Student: The target is a DUF370 domain-containing protein from Lachnospiraceae.

Target sequence: MDVQVSTLCYIPKRNIKYYVAYAGAAIINDIQRKKDAGLVIDCTRGKKILSVVYLQSGEAVLVNTKLSTLHTRMEEAEKKEKE

Starting binder sequence: SEEDLEIERQILEVLLKREDEIIERLEKGEGVTVFVPVKLKSKGGKIVVIPVFIASVDAFRELVQLYKEAVEQ

Structure prediction before any mutation:
Amino acid sequence: MDVQVSTLCYIPKRNIKYYVAYAGAAIINDIQRKKDAGLVIDCTRGKKILSVVYLQSGEAVLVNTKLSTLHTRMEEAEKKEKE
Amino acid sequence: SEEDLEIERQILEVLLKREDEIIERLEKGEGVTVFVPVKLKSKGGKIVVIPVFIASVDAFRELVQLYKEAVEQ
């Protein structure tokens, strides 16, 4: 089941490791390290980074999507899997 | 910054205090959302509740380590 994490950006639910707000030194510095390693996928379309979706691959996806919206999208995907 | 570190300490504190509960739920299911209350001093001490999704025990341990490294630096 794919989860829409941003406009035109869909990720299979099974590929999501965790997601968090793009805030705080831990996340911001970790994203910089991943950028230096070529492991960042930018799905913000030039808008403000609100959240980061970490993938099982070790890549991180930057999105202009609030955590509350991501939570809703995850719940919707979980419901469909149970159907 | 000092506020960033304080936010990270609050997140880490919740994850560690509820570690056994979170791990038990992860072992039973496909994932867990943890609702973390965070006090923002820059906004007059306002408390915001942020959802954190965690897919597995391994993911939880990695996330905890990420926050530990930031707080301990």
């Amino acid at each position: 089941m794919d989860v829409q994490v941003s406009t035109l950006c869909y990720i299979p639910k099974r590929n999501i490791k965790y997601y968090v707000a793009y805030a705080g030194a831990a996340i911001i510095n970790d994203i910089q390290r991943k950028k230096d390693a070529g492991l960042v996928i930018d799905c913000t379309r030039g808008k403000k980074i609100l959240s980061v979706v970490y993938l099982q691959s070790g890549e991180a996806v930057l999105v202009n999507t609030k955590l509350s919206t991501l939570h809703t999208r995850m719940e919707e995907a979980e419901k469909k899997e149970k159907e | 910054s000092e506020e960033d570190l304080e936010i990270e300490r609050q997140i880490l504190e919740v994850l560690l205090k509820r570690e056994d509960e979170i791990i038990e739920r992860l072992e039973k299911g496909e994932g867990v959302t943890v609702f973390v209350p965070v006090k923002l001093k820059s906004k007059g001490g306002k408390i915001v509740v942020i959802p954190v999704f965690i897919a597995s025990v391994d993911a939880f341990r990695e996330l905890v380590q990420l926050y530990k490294e930031a707080v301990e630096q």

All structures and binding outcomes here are computed predictions, not measurements.

Would the binder replacement Y67N be a step backward?

Tutor: Yes, predicted binding worsens. Y67, in the binder's second helix, rests against target A26 and I27. Asparagine is smaller and more polar, so it probably covers this nonpolar patch poorly, though the mutant cannot be placed reliably on the target.

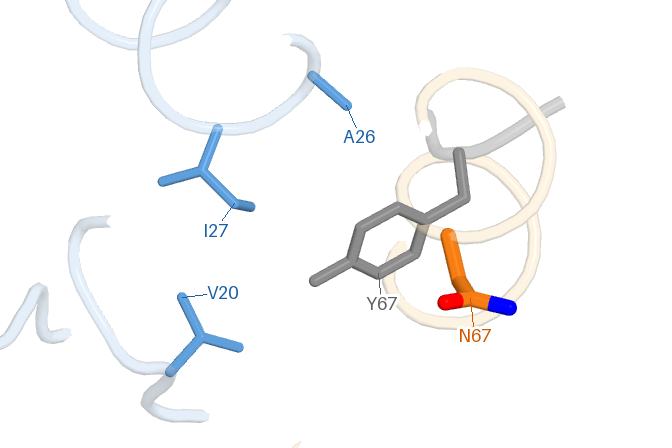
Y67N near target V20, A26 and I27, with the old side chain gray, the new one orange and target residues blue. Each close-up shows one of several predicted models, with close polar atoms joined by dashes; the text follows the consensus of the predictions, so the two can differ.

Student: Does E8R improve or worsen binding?

Tutor: It is predicted to worsen it. E8, in the binder's first helix, touches target G24, A25 and A26 and hydrogen-bonds to the backbone of the latter two. They begin a helix, where exposed NH groups usually welcome an acid. Arginine's position is uncertain, but it cannot accept such bonds.

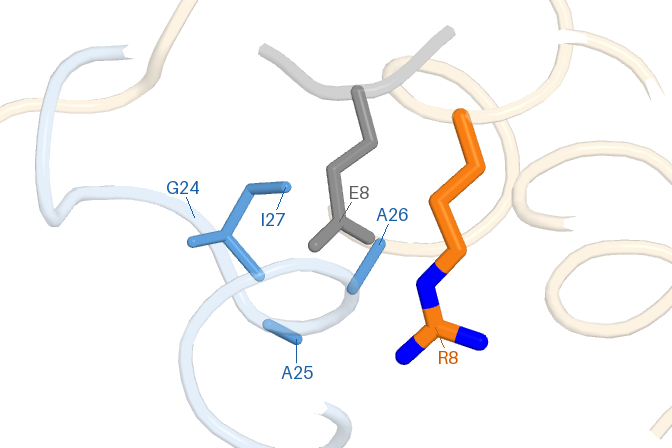
E8R beside target G24, A25, A26 and I27.

Student: True or false: F53G and the best design so far bind about equally?

Tutor: False; the mutant is expected to bind worse. F53, on the binder's second strand, lies against target I16, Y19 and M74 and shares a backbone hydrogen bond with that tyrosine. No dependable complex emerges with glycine, which removes the ring and may loosen the strand.

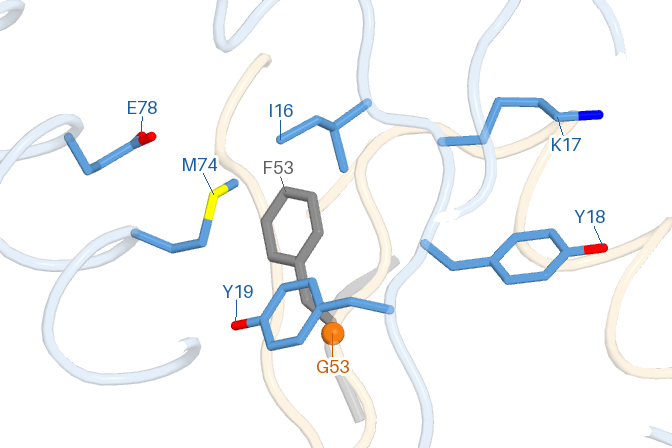
F53G with target I16, Y19 and M74.

Student: Does A59F still hold onto the target as well as before?

Tutor: No, its predicted hold is far weaker. A59, in the binder's second helix, sits against target K17. The mutant's binding geometry is unresolved, but a phenyl ring may simply not fit where a methyl group does.

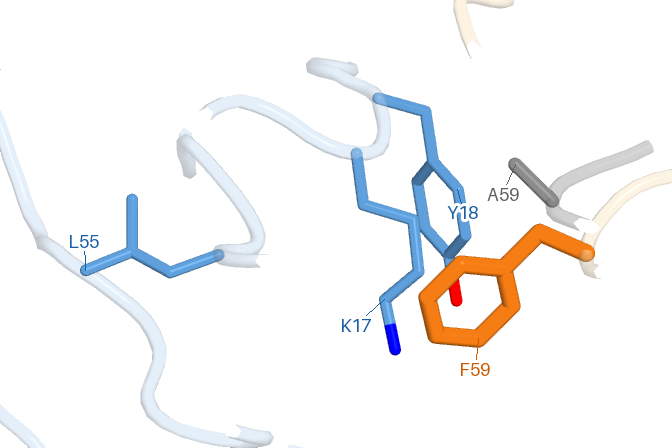
A59F laid onto the earlier design's pose, near target K17, Y18 and L55.

Student: Does D4F weaken the interaction?

Tutor: No, the modelled interaction is essentially unaffected. D4, in the binder's first helix, touches target G24, and phenylalanine reaches target A23 too. Elsewhere, binder E30 comes near the like-charged target E78. With no net benefit, D4 stays.

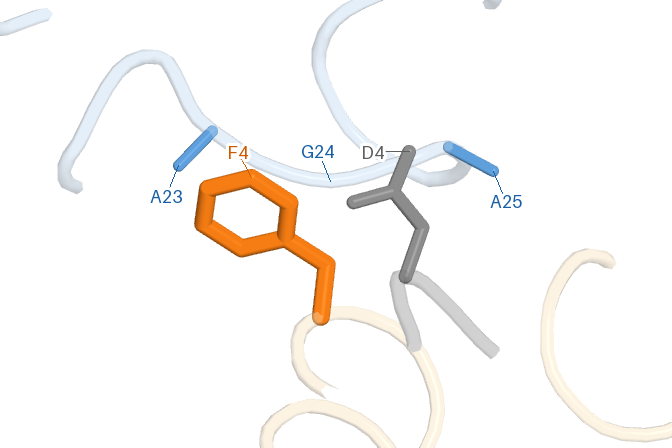
D4F beside target A23, G24 and A25.

Student: Which binds more strongly, F53I or the best design so far?

Tutor: The best design so far, by a wide predicted margin. Isoleucine is hydrophobic and suits strands, yet it yields no trustworthy arrangement. Target I16, Y19 and M74 may need the reach and flat face of a ring.

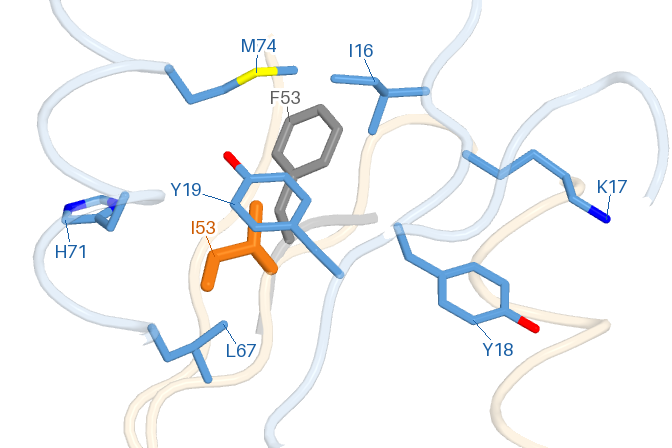
F53I among target I16, Y19, H71 and M74.

Student: Would E62H set this binder back?

Tutor: Yes, computed binding worsens. From the binder's second helix, E62 forms a salt bridge with target K17 and a hydrogen bond to target Y18, lying against both. Histidine is shorter and mostly neutral, so it probably gives up the charge pairing, although its contacts are uncertain.

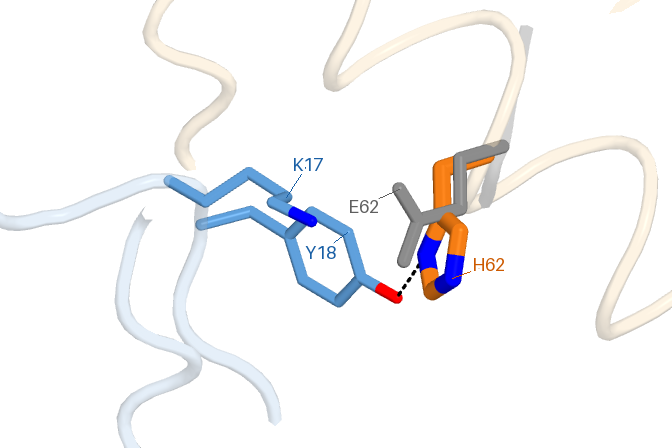
E62H with target K17 and Y18.

Student: Can you tell me whether L66Y helps or hurts binding?

Tutor: It hurts greatly in the prediction. L66, in the binder's second helix, leans on target D30. The mutant has no well-defined placement; perhaps the longer, rigid tyrosine crowds the target helix.

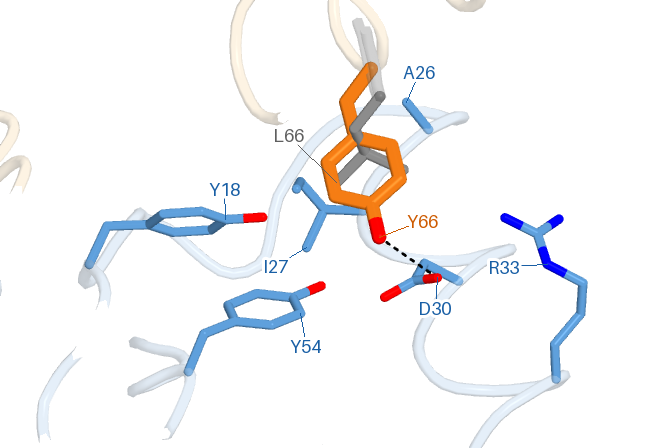
L66Y near target I27, D30, R33 and Y54.

Student: Suppose I claim that D4N binds about as well as the best design so far. True or false?

Tutor: True, they are predicted to bind about equally. Asparagine touches target G24 just as aspartate does, suggesting that charge matters little at this spot on the binder's first helix. The replacement is not kept.

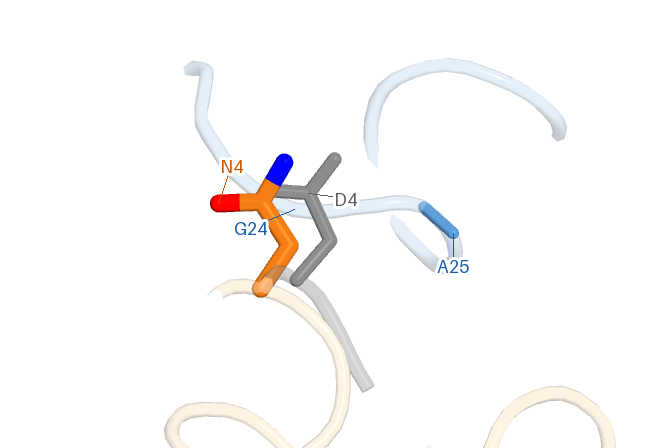
D4N next to target G24 and A25.

Student: Does the binder hold on as well with F35W?

Tutor: Yes, just as well, as modelled. F35, on the binder's first strand, rests on target H71, which tryptophan only grazes. Binder I50 and V52 gain contact with target L67 and V20 respectively, while binder D4 leaves target G24. These shifts may cancel out, and F35 stays.

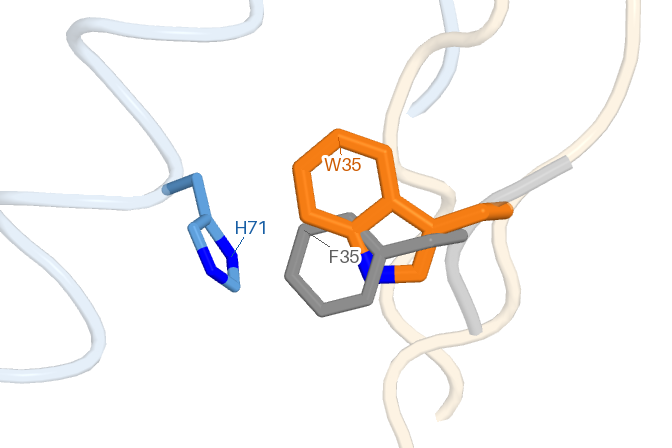
F35W beside target H71.

Student: Does A55P weaken the interaction with the target?

Tutor: Yes, it sharply weakens the predicted interaction. A55, in a binder loop, touches target K17, and their backbones share a hydrogen bond. Proline lacks a backbone NH and restricts the chain's shape, either of which could break that pairing. There is no reliable mutant complex to confirm this.

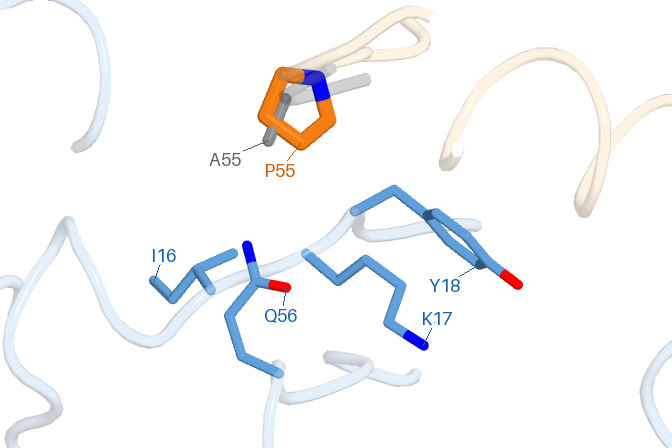
A55P near target I16, K17, Y18 and Q56.

Student: How does V52A rank against the best design so far?

Tutor: The best design so far is expected to bind more strongly. V52, on the binder's second strand, only brushes target Y19 and V20, and the mutant's placement is unclear, so contacts explain little. Alanine may support the strand less well than branched valine.

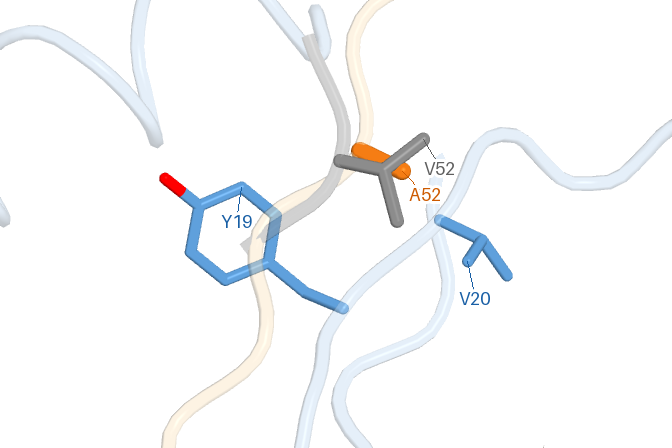
V52A with target Y19 and V20.

Student: Would F53A be a step backward?

Tutor: Yes, a large one in predicted binding, leaving no convincing bound arrangement. Alanine could in principle keep the backbone bond to target Y19, but its methyl group presumably cannot span target I16, Y19 and M74 as the ring does.

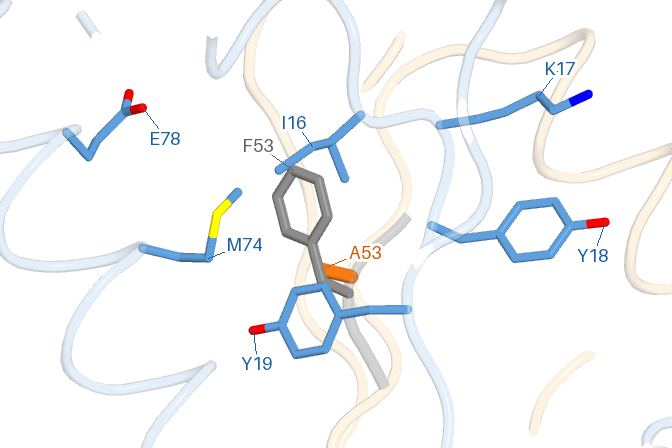
F53A facing target I16, Y19 and M74.

Student: Can you tell me whether V52I improves or worsens binding to the target?

Tutor: It improves it greatly, according to the prediction, and this mutant becomes the best design so far. Like valine, isoleucine only skims target Y19 and V20, so the contacts do not account for the gain. Given alanine's result, a larger branched side chain may steady the binder's second strand.

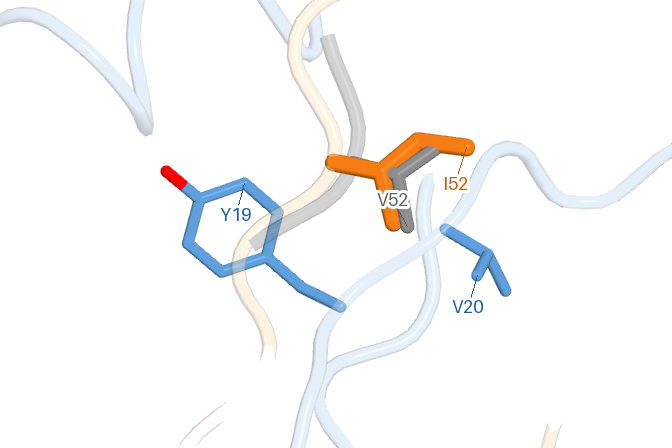
V52I alongside target Y19 and V20.

Student: True or false: adding P51V to that design leaves binding about the same?

Tutor: False; the mutant is computed to bind far worse. P51, on the binder's second strand, meets target L67 and H71, whereas valine keeps only the leucine contact. Binder I52 gains contact with target V20, and binder E30 pairs with target K82 while nearing the like-charged target E78. Proline's shape may be what seats the strand against the target helix, and it stays.

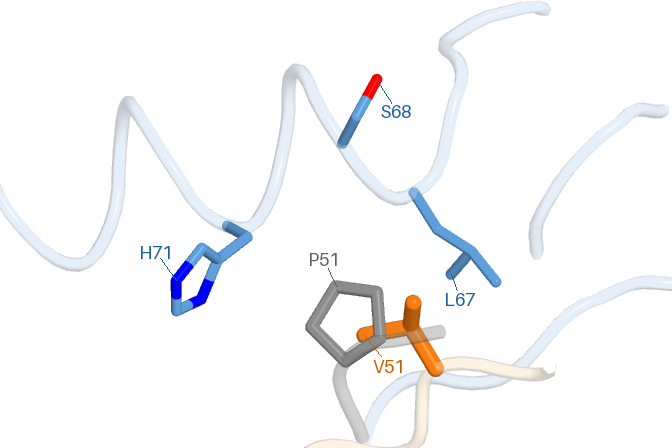
P51V near target L67, S68 and H71.

Student: Does the E8A mutant keep as good a hold on the target?

Tutor: No, it is predicted to hold on less well. Glutamate touches target G24 and bonds to the backbone of target A25 and A26, while alanine makes no lasting contact. Binder L63 also loses target V20. As with arginine, the likely cost is the missing hydrogen-bond acceptor.

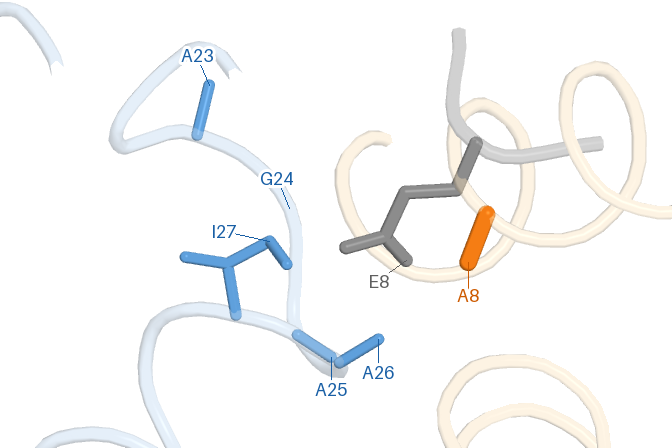
E8A beside target G24, A25 and A26.

Student: Does F53W loosen the interaction?

Tutor: No, the modelled interaction tightens. Tryptophan keeps the contacts with target I16, Y19 and M74, reaches target K13 and hydrogen-bonds to target E78. The backbone bond to target Y19 is not seen here, and binder A59 and L63 lose touch with target Y18 and V20 respectively. The broader ring and its NH apparently outweigh those losses, and F53W joins V52I in the best design so far.

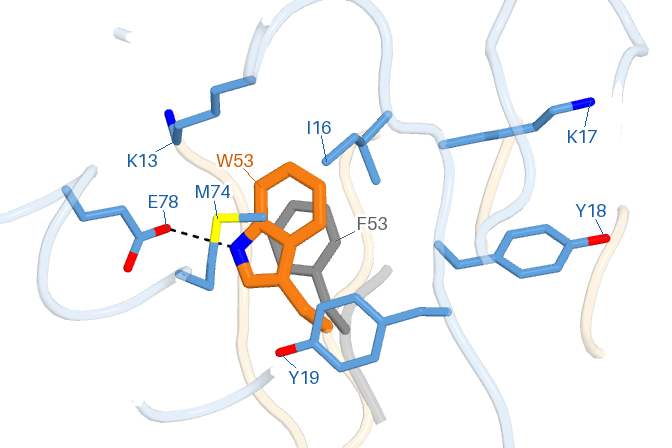
F53W among target K13, I16, Y19, M74 and E78.

Student: Rank E8D against the best design so far: which binds more strongly?

Tutor: The mutant appears far stronger in the prediction, and it is kept. Aspartate preserves the hydrogen bonds to the backbone of target A25 and A26, and lies against target A25 as well as G24 and A26. Binder D4, I7 and L63 gain contact with target A25, G24 and V20 respectively. The shorter acid plausibly draws the binder's first helix closer while still capping the target helix.

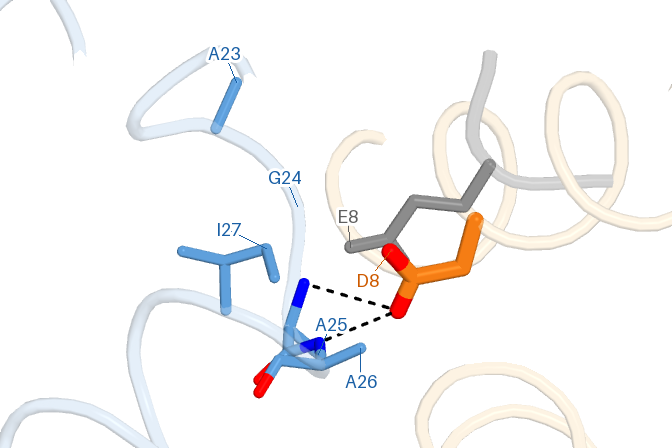
E8D with target G24, A25 and A26.

Student: Which design is best overall?

Tutor: The one carrying E8D, V52I and F53W. It is predicted to bind far better than the start, with a confidently modelled interface.

Its sequence: SEEDLEIDRQILEVLLKREDEIIERLEKGEGVTVFVPVKLKSKGGKIVVIPIWIASVDAFRELVQLYKEAVEQ

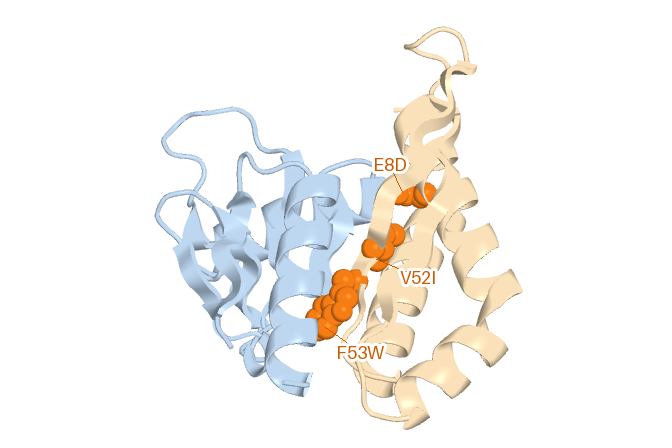
The whole final complex, with the target pale blue, the binder pale orange and the side chains that differ from the start as orange spheres.

Student: What does this target want from a binder?

Tutor: The predictions favor a strand and adjoining loop that pair with the target's backbone, through binder positions 53 and 55 bonding to target Y19 and K17. Position 53 does best with a large aromatic side chain, especially tryptophan, covering target I16, Y19 and M74 and bonding to target E78. Beside it, isoleucine is preferred at 52, where it finally rests on target V20, and proline at 51, against target L67 and H71.

They also favor a short acid at binder position 8 to meet the backbone of target A25 and A26. In the binder's second helix, they support keeping small A59, acidic E62 for target K17 and Y18, aliphatic L66, and aromatic Y67 over target A26 and I27. Binder positions 4 and 35 tolerate the replacements tried.

The predictions argue against losing the ring at 53 or 67, losing the acid at 8 or 62, or shrinking 52. They also warn against bulky rings at 59 or 66, valine at 51 and proline at 55.